The target is a rubrerythrin diiron-binding domain-containing protein from Bacillota. The site the binder meets is a largely helical surface where hydrophobic side chains lie among lysines, arginines and other polar residues.

The target sequence is: MEYKNNQMSNNEMLQMSIEGVRKAVQGEREDELFYDYLISEAPTDEQKQIITAIRDDERRHNRLFRRIYQDFTGIEIPRSDEEEKFEVPESYIDGIKKALFGELAAVERYRAIRRGLPRGVFYRDILFDIITDELKHASKYNYLFTLNSVTNTGEMGKDTSNFTPDDWVSYITPLVDRALAESKEGINPEHLYQEFILSGVLVGLGKQPQEAIEQVEDWEKTGTSKLLAKSKMSRHFNYLQDI

Our 75-residue minibinder starts as: NISLFQFSQAAFMLLQLLEQAADDDDDDEDFDPLLKAIKDFMEPFMNDDDISDEEAQKALDDLLNSEPFQRFLRR

Modelled complex:
Amino acid sequence: MEYKNNQMSNNEMLQMSIEGVRKAVQGEREDELFYDYLISEAPTDEQKQIITAIRDDERRHNRLFRRIYQDFTGIEIPRSDEEEKFEVPESYIDGIKKALFGELAAVERYRAIRRGLPRGVFYRDILFDIITDELKHASKYNYLFTLNSVTNTGEMGKDTSNFTPDDWVSYITPLVDRALAESKEGINPEHLYQEFILSGVLVGLGKQPQEAIEQVEDWEKTGTSKLLAKSKMSRHFNYLQDI
Amino acid sequence: NISLFQFSQAAFMLLQLLEQAADDDDDDEDFDPLLKAIKDFMEPFMNDDDISDEEAQKALDDLLNSEPFQRFLRR
């Protein structure tokens, strides 16, 4: 039995990337039918426009992948015939969920393609731009999911769905006030940033500002976070330096 | 205490975090694990319109305690 080398050569990585590019072009017709479905089912002109812009980006990405494949192989991939079957989502919302996770899966695949492309040439920059677009599309599909979820909610606690940037700044003021107070006490800056950025993430995840502060403090006090405990111990050195 | 609506807001913030974490250096070994952790967080909420408070709390705890998320906090 022949032992296989676990390290891949640059040429083997390149061949995997070229195959990945070919696969990225596959399913073009299914994707077009999918976008047509979402656009037709979208309940507002705003949502239709968002999905249309995503589709237009995906068409441009398809052309870029075809160009990359041709540059490396000399082969022009023929346009797909409509022999593939399109599985219609169970609903508009189901379609939005599938699109969101499809975009995140595409990020994973396209990052793998990018790693095998030659360094120092523009192909990796093209892949980075495509990957960035896919992340932006995932955010847009999540926005669409949120819009359609709001219509199903009754009375709620604090509703942040329509927060402007200034609404968010006001909402997180307890975190800022706590951070300013701790800064005046000479708390190590690393610990301060860890604590209040983490608190901000918890607020973004749905905790009320005071609840988020209490949770992070509990993690610190109980030692659940070794890193929060470690950075806090540095406070004595900083304090002595300020005297 | 996460409702489906508040979950969607948190997911938006996490996806924005991914956009900010992405950079021109595709050798960043921290990005793919972070992406996976965020996907794992989102999946229960996206697949179950009636997710329980206990399931929501577990998904949140799993994300917050994950190595990729903790490593990002150190950046």

All structures and binding outcomes here are computed predictions, not measurements, and only experiments could confirm them. Each round makes two changes to the binder, working from the current lead, which at first is the starting design.

What happens with phenylalanine in place of Leu14, which has no steady target contact, and arginine in place of Asp32, which forms salt bridges with the target's Arg111 and Arg115? The variant is expected to be a much weaker binder, and no reliable pose emerges. A positive charge facing two arginines probably repels them, though the change at 14 may contribute.

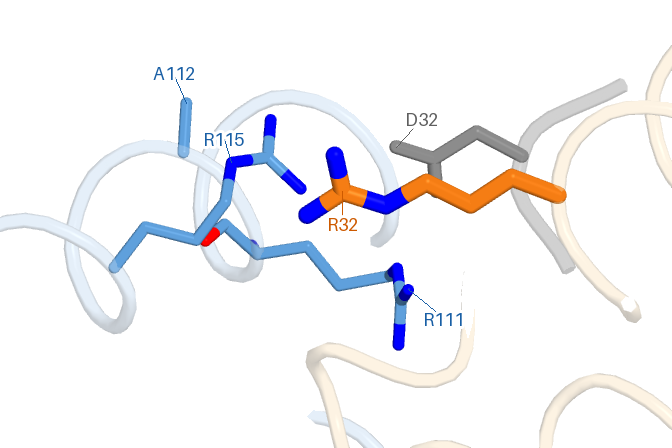
Arginine in place of Asp32, overlaid on the earlier pose near target Arg111 and Arg115, with the old side chain gray, the new one orange and target residues blue. Throughout, dashed lines are the polar contacts of just the one model drawn; only those that persist from model to model count as bonds in the text.

What about neutral asparagine in place of that same bridging Asp32, with asparagine in place of Gln6, which makes no lasting contact? This is predicted to impair binding. Asn32 rests against target Glu108 with no salt bridges, and the binder shifts, picking up contacts with target Phe128, Thr132 and Ser139. These apparently cannot make up for the lost charge pairing.

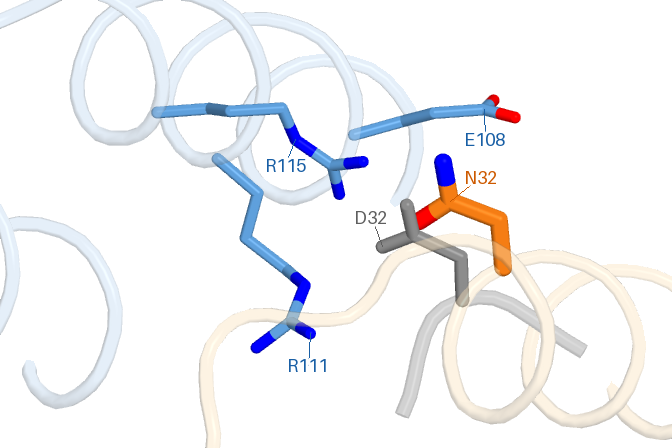
Asparagine in place of Asp32, with target Glu108, Arg111 and Arg115.

Can we put aspartate in place of Phe12, which grazes target Asn142, and leucine in place of Phe41, which has no regular target partner? The result is far inferior by the score and cannot be placed with confidence. So little contact is at stake that the interface offers no clear explanation.

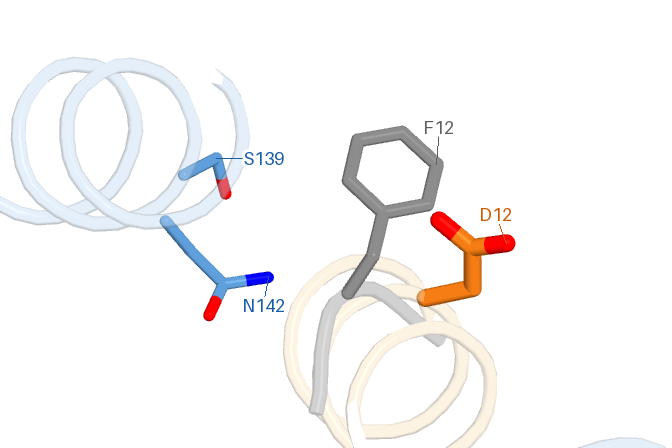
Aspartate in place of Phe12, overlaid on the earlier pose near target Ser139 and Asn142.

Binder Glu19 lies against target Leu135 and Lys136 and hydrogen-bonds to Ser139. What follows from aspartate in place of Glu19, plus arginine in place of the noncontacting Ala10? We expect a weaker binder. The pose moves, Arg10 finds no partner, and Asp19 only brushes target Thr132, Leu135 and Lys136. Being one carbon shorter, it probably lacks the reach to pack well.

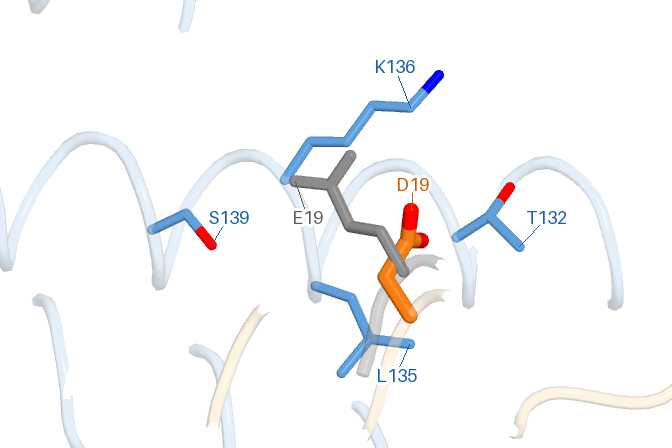
Aspartate in place of Glu19, with target Thr132, Leu135, Lys136 and Ser139.

How does the first helix take valine in place of Leu4, which leans on target Phe145, and tyrosine in place of Ala11, which just reaches target Asn142? The pair is predicted to impair binding severely, leaving no trustworthy pose. Tyrosine may be too large for alanine's space, or valine too short for leucine's contact.

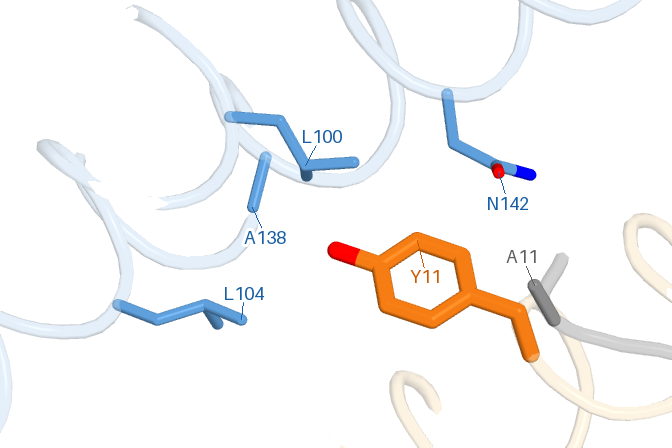
Tyrosine in place of Ala11, with target Leu100, Leu104, Ala138 and Asn142.

Suppose we try isoleucine in place of Phe12, at the fringe of target Asn142, and asparagine in place of Phe69, which has no steady contact? By the score, this design is inferior. Ile12 skims target Asn142 and Thr146, and Asn69 stays unengaged. As the pose shifts, binder Asp26 gains contacts with target Arg111 and Arg115, but binder Gln16 loses its hydrogen bond to target Ser139. Losing Phe69 might also loosen the binder's fold.

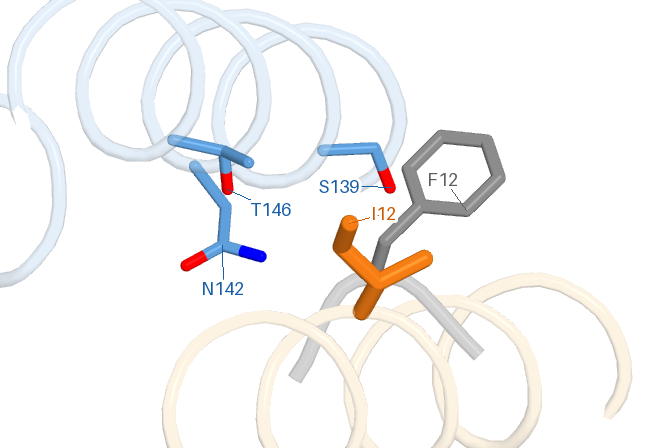
Isoleucine in place of Phe12, with target Ser139, Asn142 and Thr146.

What comes of phenylalanine in place of both the noncontacting Ala10 and the loop's Asp23, which lightly touches target Phe128? Binding is predicted to suffer. Phe23 does pack against that ring, but Phe10 meets nothing, and binder Met42 loses target Phe101. A gain at one end of the site may have cost the fit at the other.

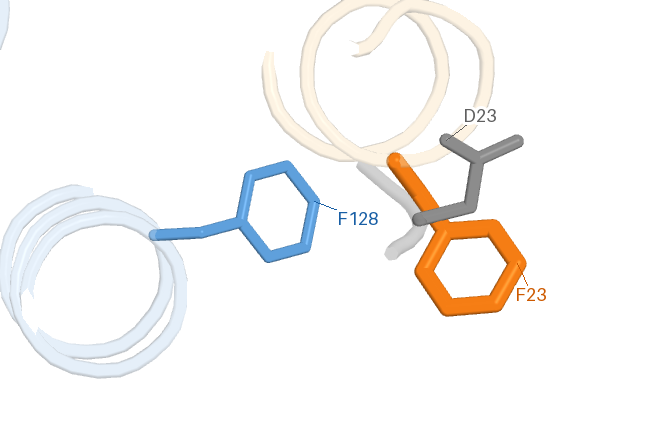
Phenylalanine in place of Asp23, with target Phe128.

And phenylalanine in place of Asp28, in faint contact with target Arg111, together with arginine in place of the unengaged Phe41? A much weaker binder is expected, with no dependable pose. Both variants lacking Phe41 fare badly, so it may support the binder's own structure, although neither isolates it.

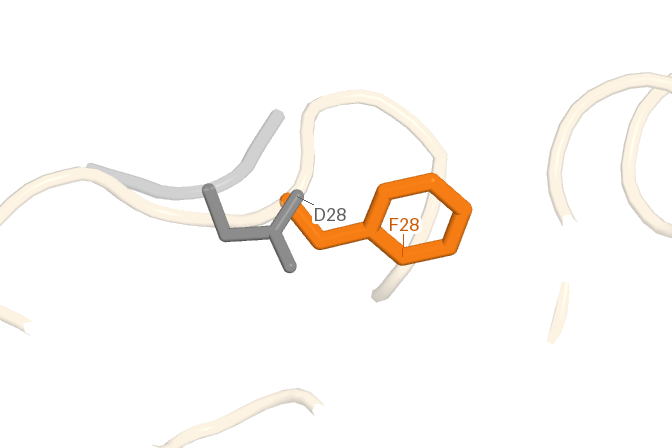
Phenylalanine in place of Asp28, with no target residue near enough to draw.

Binder Phe5 sits on target Val150, and Glu43 on target Phe101. What do aspartate in place of Phe5 and glutamine in place of Glu43 bring? The variant is inferior by the score. Gln43 keeps its contact, but Asp5 meets target Ser161, and the shifted first helix reaches target Trp168, Ile197 and Gly200. Contacts with target Ser139, Phe145 and Thr146 are lost, perhaps because a hydrophobic anchor has become charged.

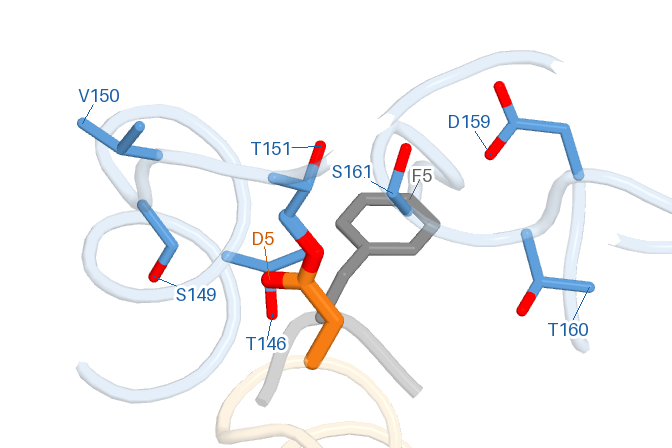
Aspartate in place of Phe5, with target residues including Val150 and Ser161.

Binder Leu35 nestles among target Leu104, Val107 and Glu108. How does phenylalanine in place of Leu35 fare, alongside valine in place of Glu19, the partner of target Leu135, Lys136 and Ser139? These changes are predicted to impair binding greatly, and the pose is uncertain. The ring may crowd its site, while short, branched valine suits a helix poorly.

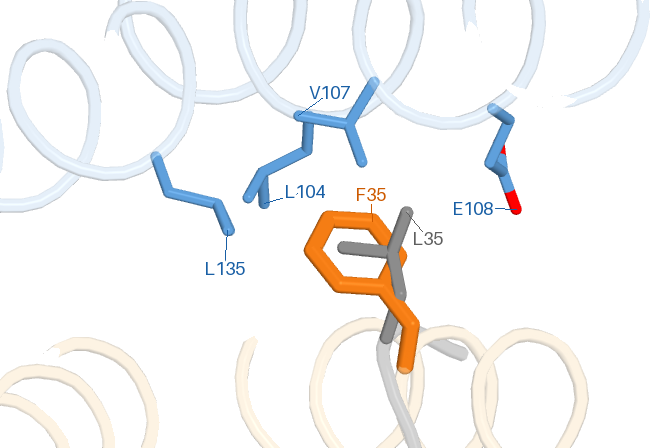
Phenylalanine in place of Leu35, with target Leu104, Val107, Glu108 and Leu135.

What about tyrosine in place of that same Leu35, with serine in place of Asp24, which holds target Arg114 by a salt bridge and a backbone hydrogen bond but lies near target Asp125? This too is far inferior by the score, without a convincing pose. Two setbacks with rings at 35 suggest limited room, though each came with another change.

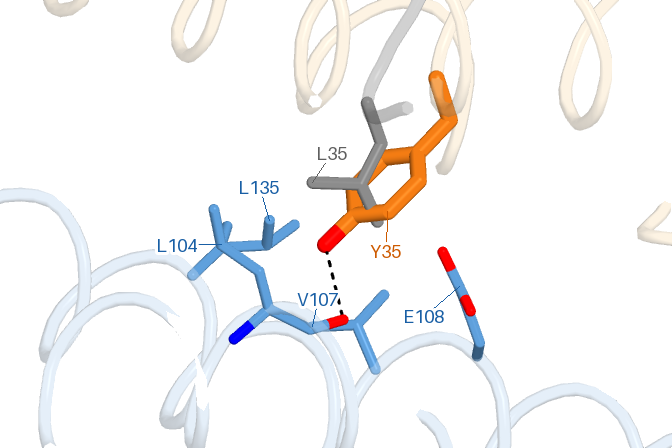
Tyrosine in place of Leu35, with target Leu104, Val107, Glu108 and Leu135.

Binder Met46 touches target Lys97, Leu100, Phe101 and Phe145, and a backbone hydrogen bond links it to that lysine. Will isoleucine in place of Met46 serve, with glycine in place of the noncontacting Ala10? The expected result is a far weaker binder whose position is unresolved. Isoleucine may lack methionine's flexible reach, and glycine may destabilize the first helix.

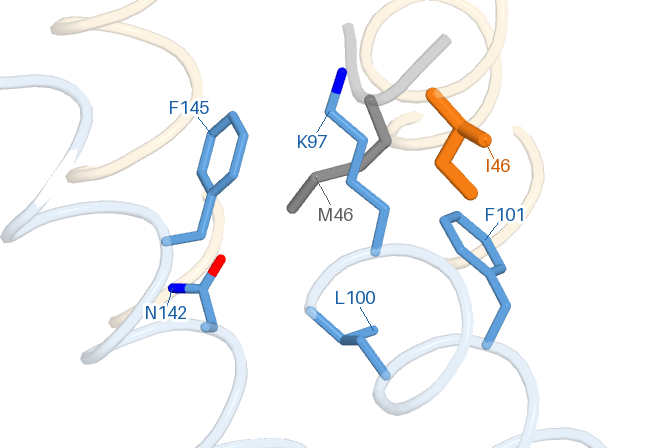
Isoleucine in place of Met46, overlaid on the earlier pose near target Lys97, Leu100, Phe101 and Phe145.

What if we put leucine in place of Ala22, which skims target Phe128 and Leu135, and glutamine in place of Glu43, which rests on target Phe101? This is predicted to improve binding, and both changes enter the current lead. Leu22 packs against target Phe128, Ile131, Thr132 and Leu135, while Gln43 keeps the old contact. Filling that mostly hydrophobic patch probably outweighs two losses: binder Gln16's bond to target Ser139 and binder Met46's contact with target Phe145.

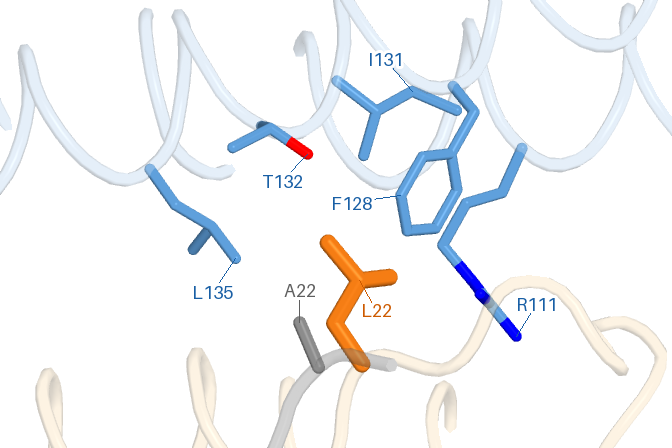
Leucine in place of Ala22, with target Phe128, Ile131, Thr132 and Leu135.

How does this design respond to glutamate in place of Leu22, on that patch, and isoleucine in place of Leu18, which touches target Leu135? It is expected to be a much weaker binder than the current lead, and no credible pose is found. Burying a charge against hydrophobic residues is probably costly, though Ile18 may share the blame.

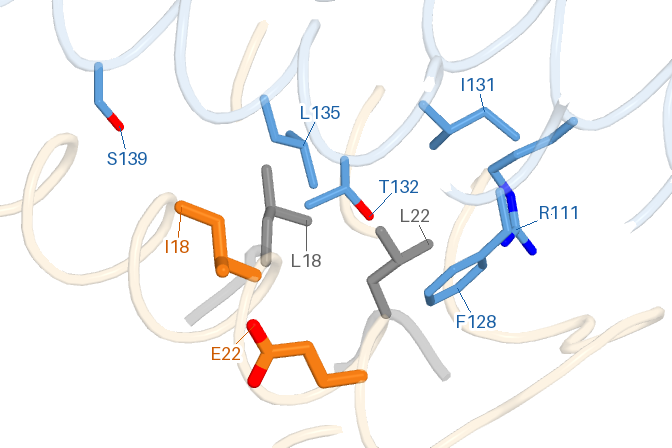
Glutamate in place of Leu22 and isoleucine in place of Leu18, overlaid on the earlier pose near target Phe128, Ile131 and Leu135.

In the current lead, Glu19 touches target Leu135 and bonds to Ser139, while Asp24 lies on target Phe128. What do leucine in place of Glu19 and proline in place of Asp24 do? The variant is superior by the score and becomes the current lead. Leu19 packs on target Leu135 and Lys136, apparently offering reach that aspartate and valine lacked. Pro24 stays on target Phe128, gains a backbone hydrogen bond to Arg114 and may stiffen the loop. Either change could be responsible.

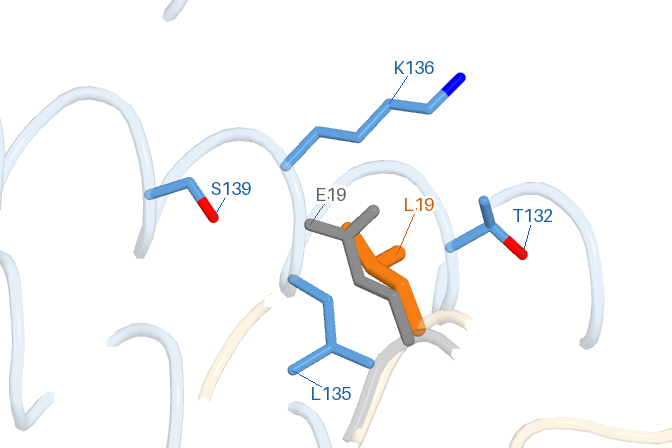
Leucine in place of Glu19, with target Thr132, Leu135, Lys136 and Ser139.

What is the effect of leucine in place of Phe7, which brushes target Phe145, and isoleucine in place of the noncontacting Phe45? Predicted binding is about the same, so the current lead stays. Neither new residue holds a target contact, and the pose shifts, costing binder Met46 its packing on target Lys97 and binder Asp49 its salt bridge to that lysine. Those contacts may be dispensable.

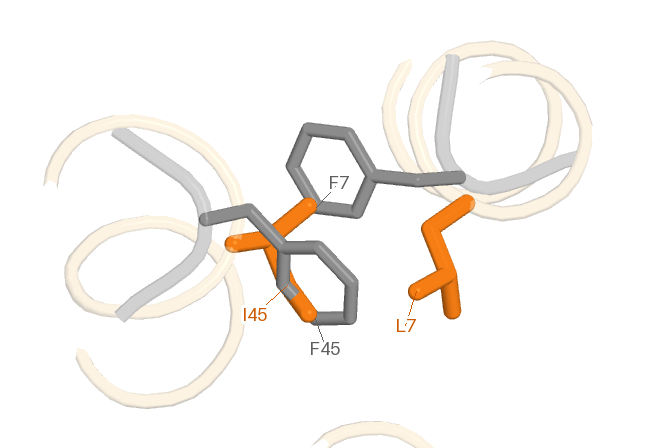
Leucine in place of Phe7 and isoleucine in place of Phe45, with the old binder overlaid on the new pose and no target residue near enough to draw.

Where do we land with asparagine in place of Phe12, still marginally touching target Asn142, and phenylalanine in place of Leu60, which has no steady target contact? A stronger binder is expected, and this becomes the current lead. Asn12 touches just as lightly and Phe60 finds no target partner, so the contacts do not explain the gain. Better packing within the binder is one possibility.

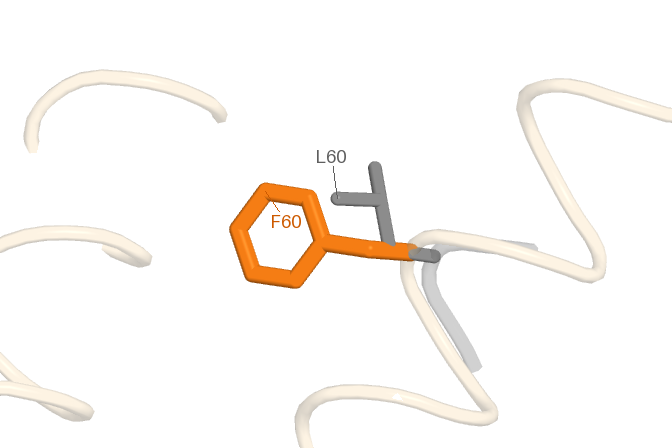
Phenylalanine in place of Leu60, with no target residue near enough to draw.

Binder Asp32 bridges target Arg111 and Arg115, while Lys39 lies on target Leu104 and forms a salt bridge with Glu108. What happens with glutamate in place of Asp32 and leucine in place of Lys39? The pair is predicted to impair binding sharply and is set aside. Glu32 keeps both bridges but comes close to the like-charged target Glu108. Leu39 packs on target Phe101 and Leu104, giving up its salt bridge. Packing elsewhere grows at target Leu100 and Leu104 and is lost at Lys136. Trading an attraction to Glu108 for a repulsion is the likely cost.

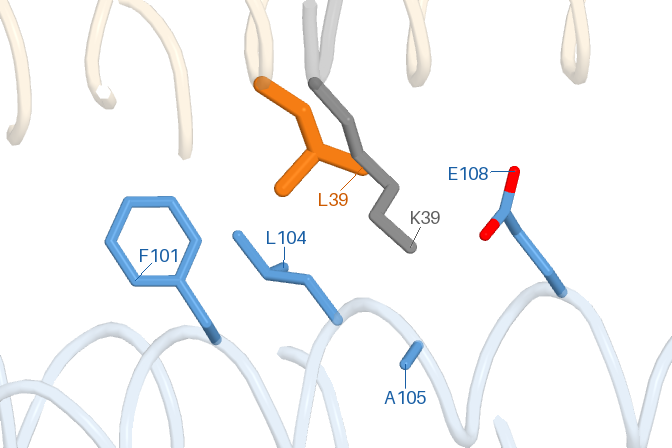
Leucine in place of Lys39, with target Phe101, Leu104 and Glu108.

The best design therefore carries Asn12, Leu19, Leu22, Pro24, Gln43 and Phe60. It is expected to be a much stronger binder than the starting design, and its interface is modelled with confidence.

Its sequence is: NISLFQFSQAANMLLQLLLQALDPDDDDEDFDPLLKAIKDFMQPFMNDDDISDEEAQKAFDDLLNSEPFQRFLRR

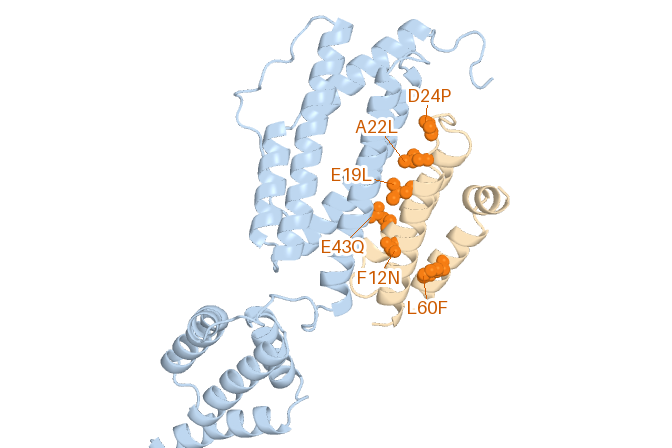
The final complex, with the target pale blue, the binder pale orange and side chains that differ from the start as orange spheres.

So what does this target want? The predictions favor leucines at binder positions 18, 19 and 22 around target Leu135, with Pro24 on target Phe128. Along the second helix, they favor Phe31 and Leu35 on target Val107, and flexible Met42 and Met46 on target Phe101. Binder Leu4, Phe7, Ser8 and Leu15 cover the stretch from target Ala138 to Val150.

Around this packing, they favor matched charges: binder Asp32 facing target Arg111 and Arg115, Asp27 facing target Arg119 and Arg124, and Lys39 facing target Glu108. With the caution that every change came paired, they argue against charge at binder positions 5 and 22, rings at 11 and 35, short side chains at 19, and replacing Asp32, Lys39, Phe41 or Met46.